# Designing a nanobody against DUF6852 domain-containing protein

The target is the DUF6852 domain-containing protein from Saprospiraceae, and the binder is a nanobody.

Target sequence: MIQLDQIVAVNSKDTLYKAVASKSNGLILEDLSTGINGFFSGRLYQISPLDSMGLYILGGTMPLKEVYEIFISKEAEIPIPIETATEEEMKLFFQTIIPDYDPYKVKHRDMKKCLRWYHQLKQFSLIKKEENVSE

Starting nanobody sequence: QVQLQESGGGLVQPGGSLRLSCAASGSIPRFVTMGWYRQTPGNQRELVATIDSLGNTDYADSLKGRFTISRENAENTVYLQMNSLKPEDTAIYYCKYDSLTRGGRFEEYWGQGTQVTVSS

Computed backbone of the complex, before any changes:
């Protein structure tokens, strides 16, 4: 289960935020790490909804939600690197888990960001493996 | 492109009620605020009420309790229920649509306006 519908990235910030309210020129965002709400002006910040983002693949883009569904489905078999892994480790990981990724368009910084967001989303329980109910 | 279709204005006696609607067509982004502003001749537009895609509402203090904004979940339509209307509520009422685009910028659209006249 992946809950991206209220999650945004803010350019210039490493942490993800949850949208709490929309205003005419900005959003009220909750910092997921501190729980503190603040107003983020669209004049001062570029605010990107995560559910509108994706990973370059050969012939197009894969929505980020789909990328993370793949991560969840294979995490028990293929450990998901943390963002401090080497560039070579990241490239090998992406080649393995998403064979169609575009190695010419996906940069090291994109891999780091993708991985950082995955671990943050897990930390804050916005990504959970769907449990089988075997009662 | 978003297009706004307003309806529900008209002439009403003091104490009466009207229900304004504003339907947004087109592709609707994740974070949208819709609402109503009103304007009398010689004055700036003033906030009446807003509702966002997360369910938060905001009202001008003087109108709270008489006016209610609501949103139709499936149809991208907002409604303004106006009760206990007074002559000072006479104005052109404009629907406003604000959204965060995929590029991370806010865009706004205004309706054409609908006249509300409260007179005896």
């Amino acid at each position: 289960m992946i809950q991206l519908d209220q999650i945004v990235a803010v350019n210039s910030k490493d942490t993800l935020y949850k949208a709490v309210a929309s205003k005419s020129n900005g959003l009220i965002l909750e910092d997921l790490s501190t729980g503190i709400n603040g107003f983020f002006s669209g004049r001062l910040y570029q605010i990107s909804p995560l559910d509108s983002m994706g990973l370059y693949i050969l012939g197009g883009t894969m929505p980020l939600k789909e990328v993370y569904e793949i991560f969840i489905s294979k995490e028990a078999e293929i450990p998901i690197p943390i963002e401090t892994a080497t560039e070579e480790e990241m490239k090998l990981f992406f080649q393995t888990i998403i064979p169609d990724y575009d190695p010419y368009k996906v940069k090291h910084r994109d891999m780091k960001k993708c991985l950082r967001w995955y671990h943050q989303l897990k930390q804050f329980s916005l990504i959970k493996k769907e449990e089988n109910v075997s009662e | 492109q978003v297009q706004l279709q307003e309806s529900g204005g008209g002439l009403v006696q003091p104490g009466g009620s009207l229900r304004l609607s504003c339907a947004a067509s087109g592709s609707i982004p994740r974070f949208v605020t819709m609402g109503w502003y009103r304007q009398t001749p010689g004055n700036q537009r003033e906030l009446v009420a807003t509702i966002d895609s997360l369910g938060n509402t905001d009202y001008a203090d003087s109108l709270k309790g008489r006016f209610t904004i609501s949103r139709e979940n499936a149809e991208n339509t907002v409604y303004l229920q106006m009760n206990s209307l007074k002559p000072e509520d006479t104005a052109i009422y404009y629907c406003k649509y604000d959204s965060l685009t995929r590029g991370g910028r806010f865009e706004e659209y205004w309706g054409q306006g609908t006249q509300v006249t409260v007179s005896s």

No binding was measured for this document: the structures, and every effect described, are computed predictions. Residues are numbered sequentially along each chain, not by an antibody scheme.

## Mutant 1: V32→Y

The first substitution, V32→Y, was made in the starting nanobody, and computed binding went up. Residue 32 sits in CDR1, the first of the binder's three binding loops. Both the valine and the tyrosine only grazed the target's S22. The neighbouring binder residue T33, already bonded to the backbone of S22, gained a hydrogen bond to that serine's side chain. Such a small change in contacts does not fully account for the gain. Y32 was carried forward in the current lead.

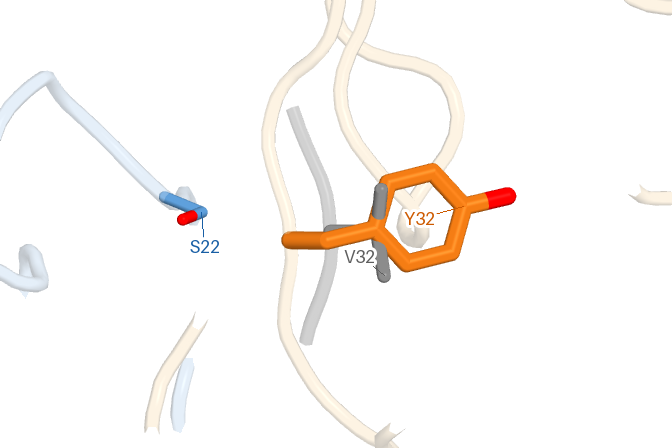
Close-up of V32→Y, with the old side chain in gray, the new one in orange and the target's S22 in blue. Only one of the repeated predictions is pictured each time, with dashes for its possible hydrogen bonds; only those that persist from model to model count as bonds in the text.

## Mutant 2: T33→L

Next came T33→L, one position along in CDR1, and it was predicted to be advantageous. The threonine had held the target's S22 through two hydrogen bonds, one to its backbone and one to its side chain. Leucine gave up both and packed against S22 and K23 instead, while the binder's L54 lost its contact with the target's A21. A likely reason for the gain is that leucine's larger nonpolar side chain buries more surface here than threonine's, enough to outweigh the lost polar contacts. L33 joined the current lead.

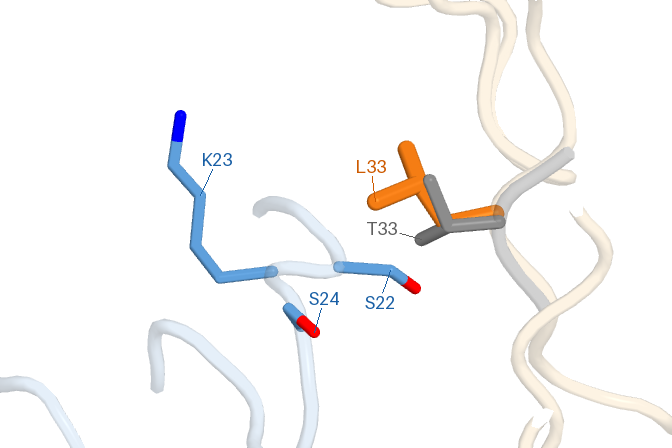
Close-up of T33→L beside the target's S22, K23 and S24.

## Mutant 3: F31→Q, S53→N, D98→L and F106→I

This mutant combined four substitutions: F31→Q in CDR1, S53→N in CDR2, and D98→L and F106→I in CDR3. Together they were expected to reduce affinity severely, and the model could not place the binder dependably. In the current lead, F31 packed on the target's Q6, V8, A19, L27 and P49, while F106 covered N25, G26, L27, G42 and I47. S53 and D98 made only light contact, with S22 and S24 respectively. Losing two large aromatic side chains at once may explain much of the damage, but the four effects cannot be separated. The lead stayed unchanged.

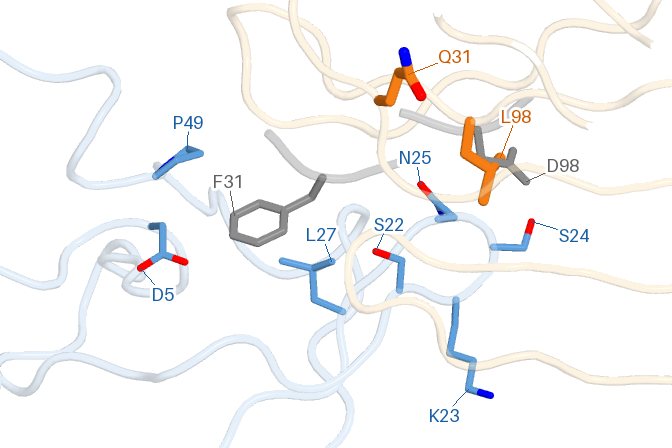
Close-up of F31→Q and D98→L, laid onto the earlier design's pose, with the target's D5, S22, K23, S24, N25, L27 and P49.

## Mutant 4: D52→R

A single CDR2 substitution, D52→R, was predicted to be highly damaging. D52 had packed on the target's S22, and its side chain had hydrogen-bonded to that residue's backbone. With arginine there, no trustworthy binding arrangement emerged, so any replacement contacts are unknown. The probable problem is the swap of a compact, negatively charged side chain for a long, positive one, which is poorly suited to taking over the aspartate's role. D52 was kept.

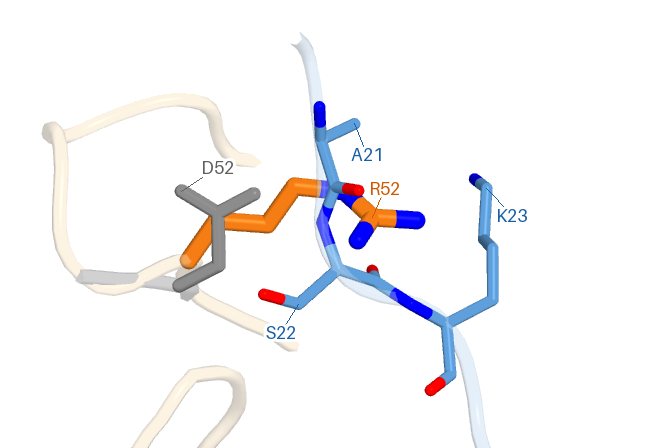
Close-up of D52→R, laid onto the earlier design's pose, with the target's A21, S22 and K23.

## Mutant 5: L100→Y and G103→K

Two CDR3 substitutions, L100→Y and G103→K, were tried together, and computed binding went down. L100 had packed on the target's I47 and P49. Y100 turned to G26 and L27 instead, adding a side-chain hydrogen bond to the backbone of G26, while the binder's F106 lost its own packing on those same two residues. K103 kept the hydrogen bond that the backbone at this position makes to Q46. The bulkier tyrosine seems to have duplicated part of F106's role while leaving leucine's site uncovered, although G103→K may also have contributed. Neither substitution was retained.

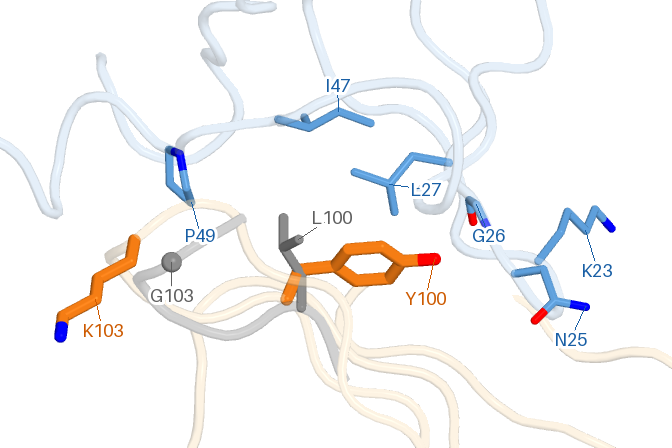
Close-up of L100→Y and G103→K with the target's K23, N25, G26, L27, I47 and P49.

## Mutant 6: P29→G and G103→S

P29→G in CDR1 was paired with G103→S in CDR3, and the pair was predicted to be helpful. Residue 29 had no lasting contact with the target before or after. At position 103, serine preserved the backbone hydrogen bond to the target's Q46 that glycine had made. The contacts therefore offer no explanation for the improvement, nor do they show which substitution deserves the credit. Both entered the current lead.

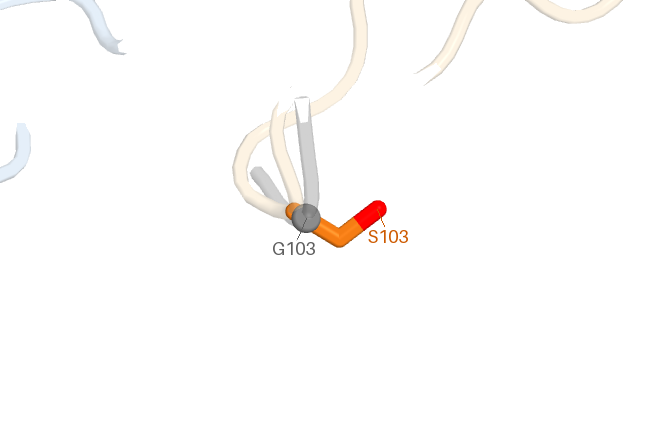
Close-up of G103→S, with no target residue near enough to be drawn.

## Mutant 7: R105→T

The CDR3 substitution R105→T was predicted to be tolerated, leaving computed binding essentially unchanged. Neither arginine nor threonine held a stable contact with the target. The one recorded difference was at the binder's R102, which no longer packed on the target's S52. An exposed side chain that does little at the interface can plausibly be exchanged at little cost. With no clear gain, the current lead kept R105.

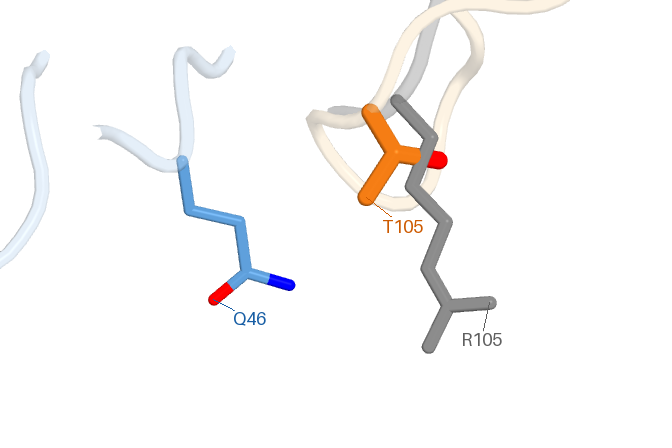
Close-up of R105→T with the target's Q46.

## Mutant 8: F31→Y and G104→V

Here F31→Y in CDR1 was combined with G104→V in CDR3, and the pair was expected to reduce affinity greatly. Y31 retained all of phenylalanine's packing, on the target's Q6, V8, A19, L27 and P49, and added a side-chain hydrogen bond to the backbone of Q6. V104 packed on Q46 and S48, where glycine had made only light contacts. Nearby in CDR3, however, L100 lost I47, R102 lost S52, and S103 lost its backbone bond to Q46. Valine's added bulk may have disturbed this loop, but the pairing leaves the share of each substitution unresolved. F31 and G104 remained.

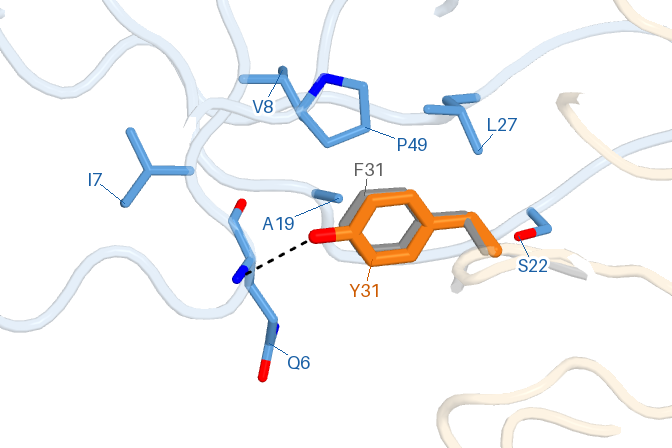
Close-up of F31→Y with the target's Q6, I7, V8, A19, S22, L27 and P49.

## Mutant 9: L100→D

L100→D, made alone in CDR3, was predicted to be severely harmful. Leucine's packing on the target's I47 and P49 vanished, and aspartate found no lasting contact to replace it. Elsewhere, the binder's K96 lost a hydrogen bond to S24, D98 lost one to the backbone of N25, and R102 no longer packed on S52. A small gain, L54 packing on A19, did not compensate. Placing a negative charge against a nonpolar patch is the likely fault. L100 stayed in the current lead.

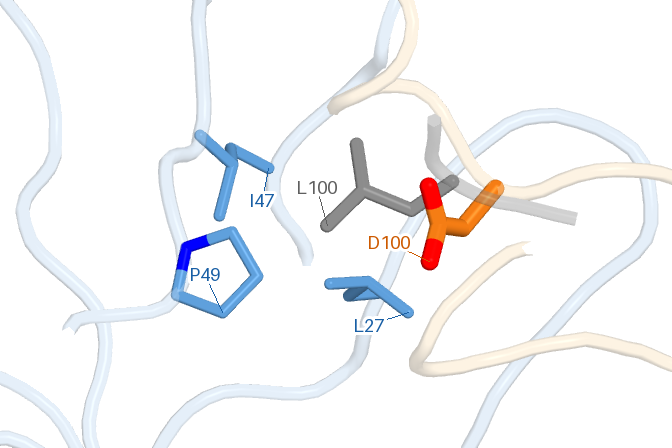
Close-up of L100→D with the target's L27, I47 and P49.

## Mutant 10: R30→K, L54→W, S99→G and R105→T

Four substitutions came together: R30→K in CDR1, L54→W in CDR2, and S99→G and R105→T in CDR3. Computed binding went up. K30 kept the salt bridge to the target's D51 and the hydrogen bond to the backbone of D5. W54 exchanged leucine's packing on Q6 and V20 for a broader footprint on A19, V20, A21 and S22. Positions 99 and 105 made no steady contact before or after.

The backbone of Y32 gained a hydrogen bond to S22, while N56 and K96 each lost one, to the backbone of V20 and to S24. Tryptophan's large aromatic surface is a plausible source of the gain, but the set does not isolate it. All four became part of the current lead.

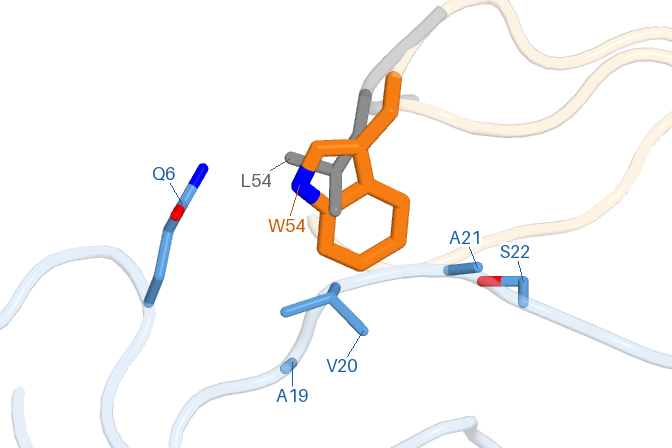
Close-up of L54→W with the target's Q6, A19, V20, A21 and S22.

## Mutant 11: L33→S, W54→F, K96→Y and L100→K

This mutant carried L33→S in CDR1, W54→F in CDR2, and K96→Y and L100→K in CDR3. The combination was predicted to be strongly damaging. S33 merely grazed the target's S22, losing leucine's packing there and on K23. F54 still packed on A19, V20 and A21, and regained Q6. K100 bonded to the backbone of I47 but no longer covered P49, and Y96 touched S24 as lightly as lysine had.

N56 recovered its bond to the backbone of V20, but backbone bonds from Y32 to S22 and from G104 to I47 were lost, as was F106's packing on I47. Reduced nonpolar contact at positions 33 and 100 may be responsible, though the individual effects are unknown. None of the four was adopted.

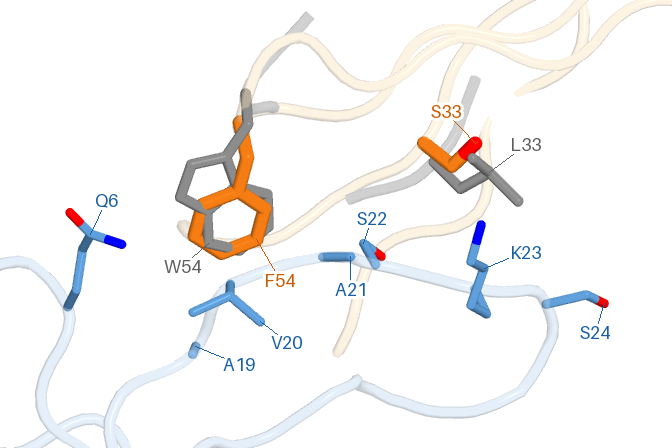
Close-up of W54→F and L33→S with the target's Q6, A19, V20, A21, S22, K23 and S24.

## Mutant 12: R102→T

R102→T, another CDR3 substitution, was predicted to be harmless, with computed binding about level. Arginine's side chain had hydrogen-bonded to the backbone of the target's S52; threonine packed on S52 instead. One modest contact appears to have stood in for another, suggesting that this position does not depend on arginine's charge. The current lead kept R102.

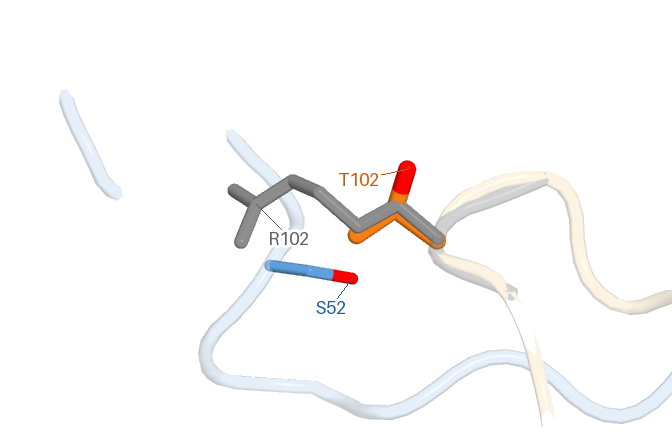
Close-up of R102→T with the target's S52.

## Mutant 13: L100→Y

L100→Y was now tested alone, and it was expected to reduce affinity. Y100 packed on the target's L27, G42 and I47 and hydrogen-bonded to the backbone of Y45, but leucine's contact with P49 disappeared. F106 lost its packing on L27 and I47, while L33 gained S24. As in the earlier pair, tyrosine probably competed with F106 for space, so its new contacts came at a neighbour's expense. L100 was retained.

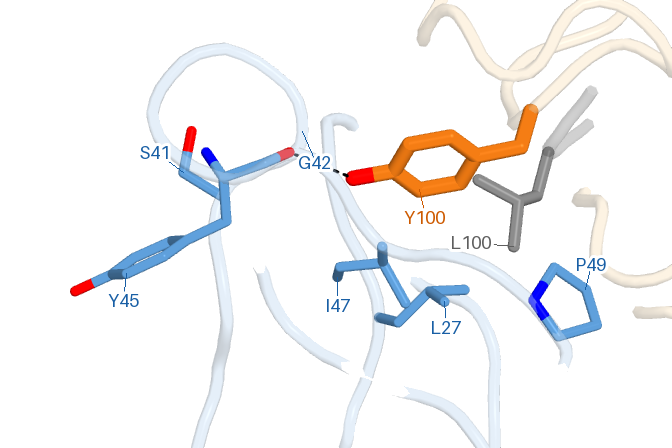
Close-up of L100→Y with the target's L27, S41, G42, Y45, I47 and P49.

## Mutant 14: L33→M, K96→Q, L100→I and F106→L

L33→M in CDR1 joined three CDR3 substitutions, K96→Q, L100→I and F106→L. The set was predicted to be highly damaging, and no reliable placement of the binder was obtained. In the current lead, L33 packed on the target's S22 and K23, L100 on I47 and P49, and F106 on N25, G26, L27, G42 and I47; K96 only brushed S24. Three of the replacements stayed nonpolar, so general hydrophobicity was apparently not enough. Loss of F106's aromatic ring may matter, but the contacts cannot assign blame. The lead did not change.

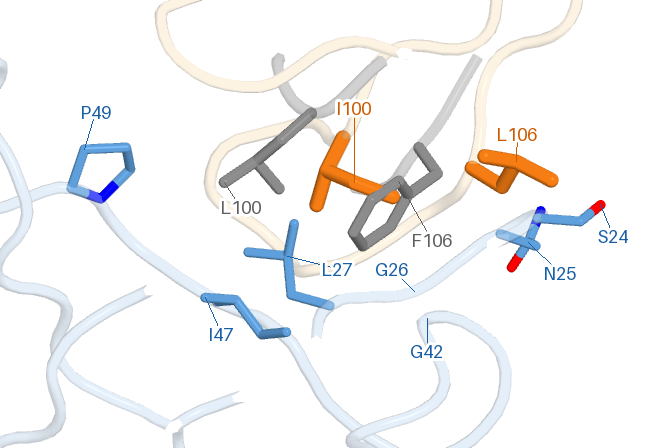
Close-up of F106→L and L100→I, laid onto the earlier design's pose, with the target's S24, N25, G26, L27, G42, I47 and P49.

## Mutant 15: K30→R, L33→T, W54→L and G99→S

This mutant restored four residues of the starting nanobody: K30→R and L33→T in CDR1, W54→L in CDR2 and G99→S in CDR3. Computed binding went down sharply. R30 kept its polar links to the target's D5 and D51 but lost its packing on D5. T33 regained both hydrogen bonds to S22 in place of leucine's packing on S22 and K23. L54 covered Q6, A19, V20 and A21, but not S22, and residue 99 remained without steady contact.

N56 and K96 recovered hydrogen bonds, to the backbone of V20 and to S24, whereas Y32 lost its backbone bond to S22. The smaller nonpolar surface at positions 33 and 54 probably contributed, although the shares remain unresolved. The current lead stood.

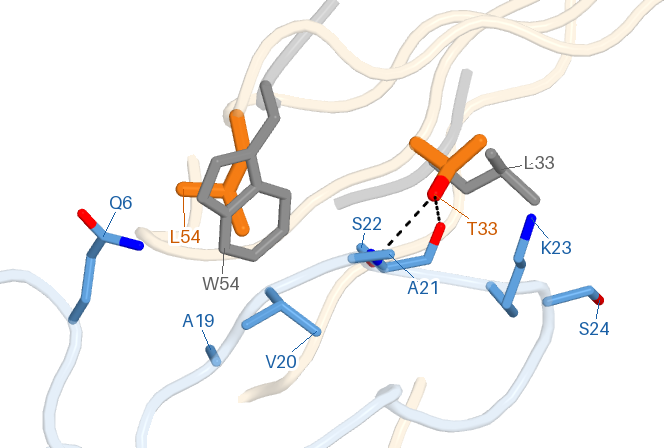
Close-up of W54→L and L33→T with the target's Q6, A19, V20, A21, S22, K23 and S24.

## Mutant 16: L100→E

L100→E, a single CDR3 substitution, was predicted to be severely damaging. Glutamate still packed on the target's P49 but lost I47. The backbone bonds from S103 to Q46 and from G104 to I47 also disappeared, and F106 lost N25. As with aspartate, a negative charge appears ill-suited to this nonpolar site, even when the side chain is long enough to keep some contact. L100 stayed.

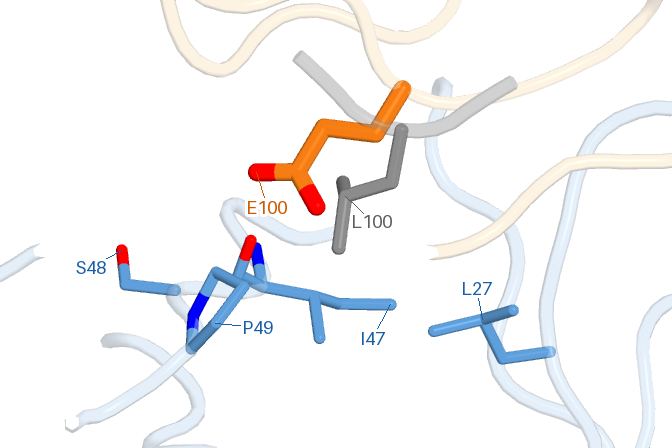
Close-up of L100→E with the target's L27, I47, S48 and P49.

## The final design

The best design overall was the tenth mutant, predicted to bind far better than the starting nanobody. It combines P29→G, R30→K, V32→Y, T33→L, L54→W, S99→G, G103→S and R105→T.

Final nanobody sequence: QVQLQESGGGLVQPGGSLRLSCAASGSIGKFYLMGWYRQTPGNQRELVATIDSWGNTDYADSLKGRFTISRENAENTVYLQMNSLKPEDTAIYYCKYDGLTRSGTFEEYWGQGTQVTVSS

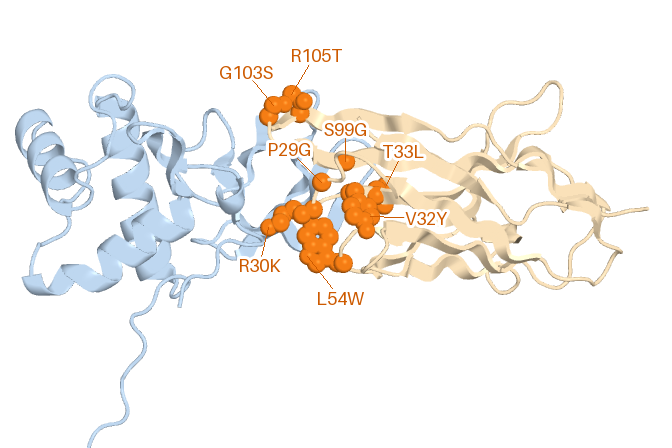
The whole final complex, with the target in pale blue, the binder in pale orange and the side chains that differ from the start as orange spheres.

## What this target wants from a binder

The predictions favor a nonpolar CDR3 contact on the target's I47 and P49, supplied by leucine at position 100. Tyrosine was worse there, and aspartate and glutamate were far worse, each as a single substitution. Lysine and isoleucine appeared only in failed combinations, so their own effects are uncertain.

Around the target's S22 and K23, leucine at position 33 is favored over threonine, and D52 should not become arginine. A broad aromatic residue at position 54 looks promising over A19 to S22, but tryptophan's benefit was never isolated. F31 and F106 cover much of the nonpolar surface and are sensible to keep, though their replacements were tested only in combinations. Position 30 suits a positive charge facing D51; lysine and arginine were not compared alone.

G104 is best left alone until valine's effect is separated from that of F31→Y. Positions 102 and 105 tolerated threonine and offer room for change. Above all, the predictions warn against trading nonpolar packing for charge at position 100, or assuming that a new hydrogen bond will repay contacts lost nearby.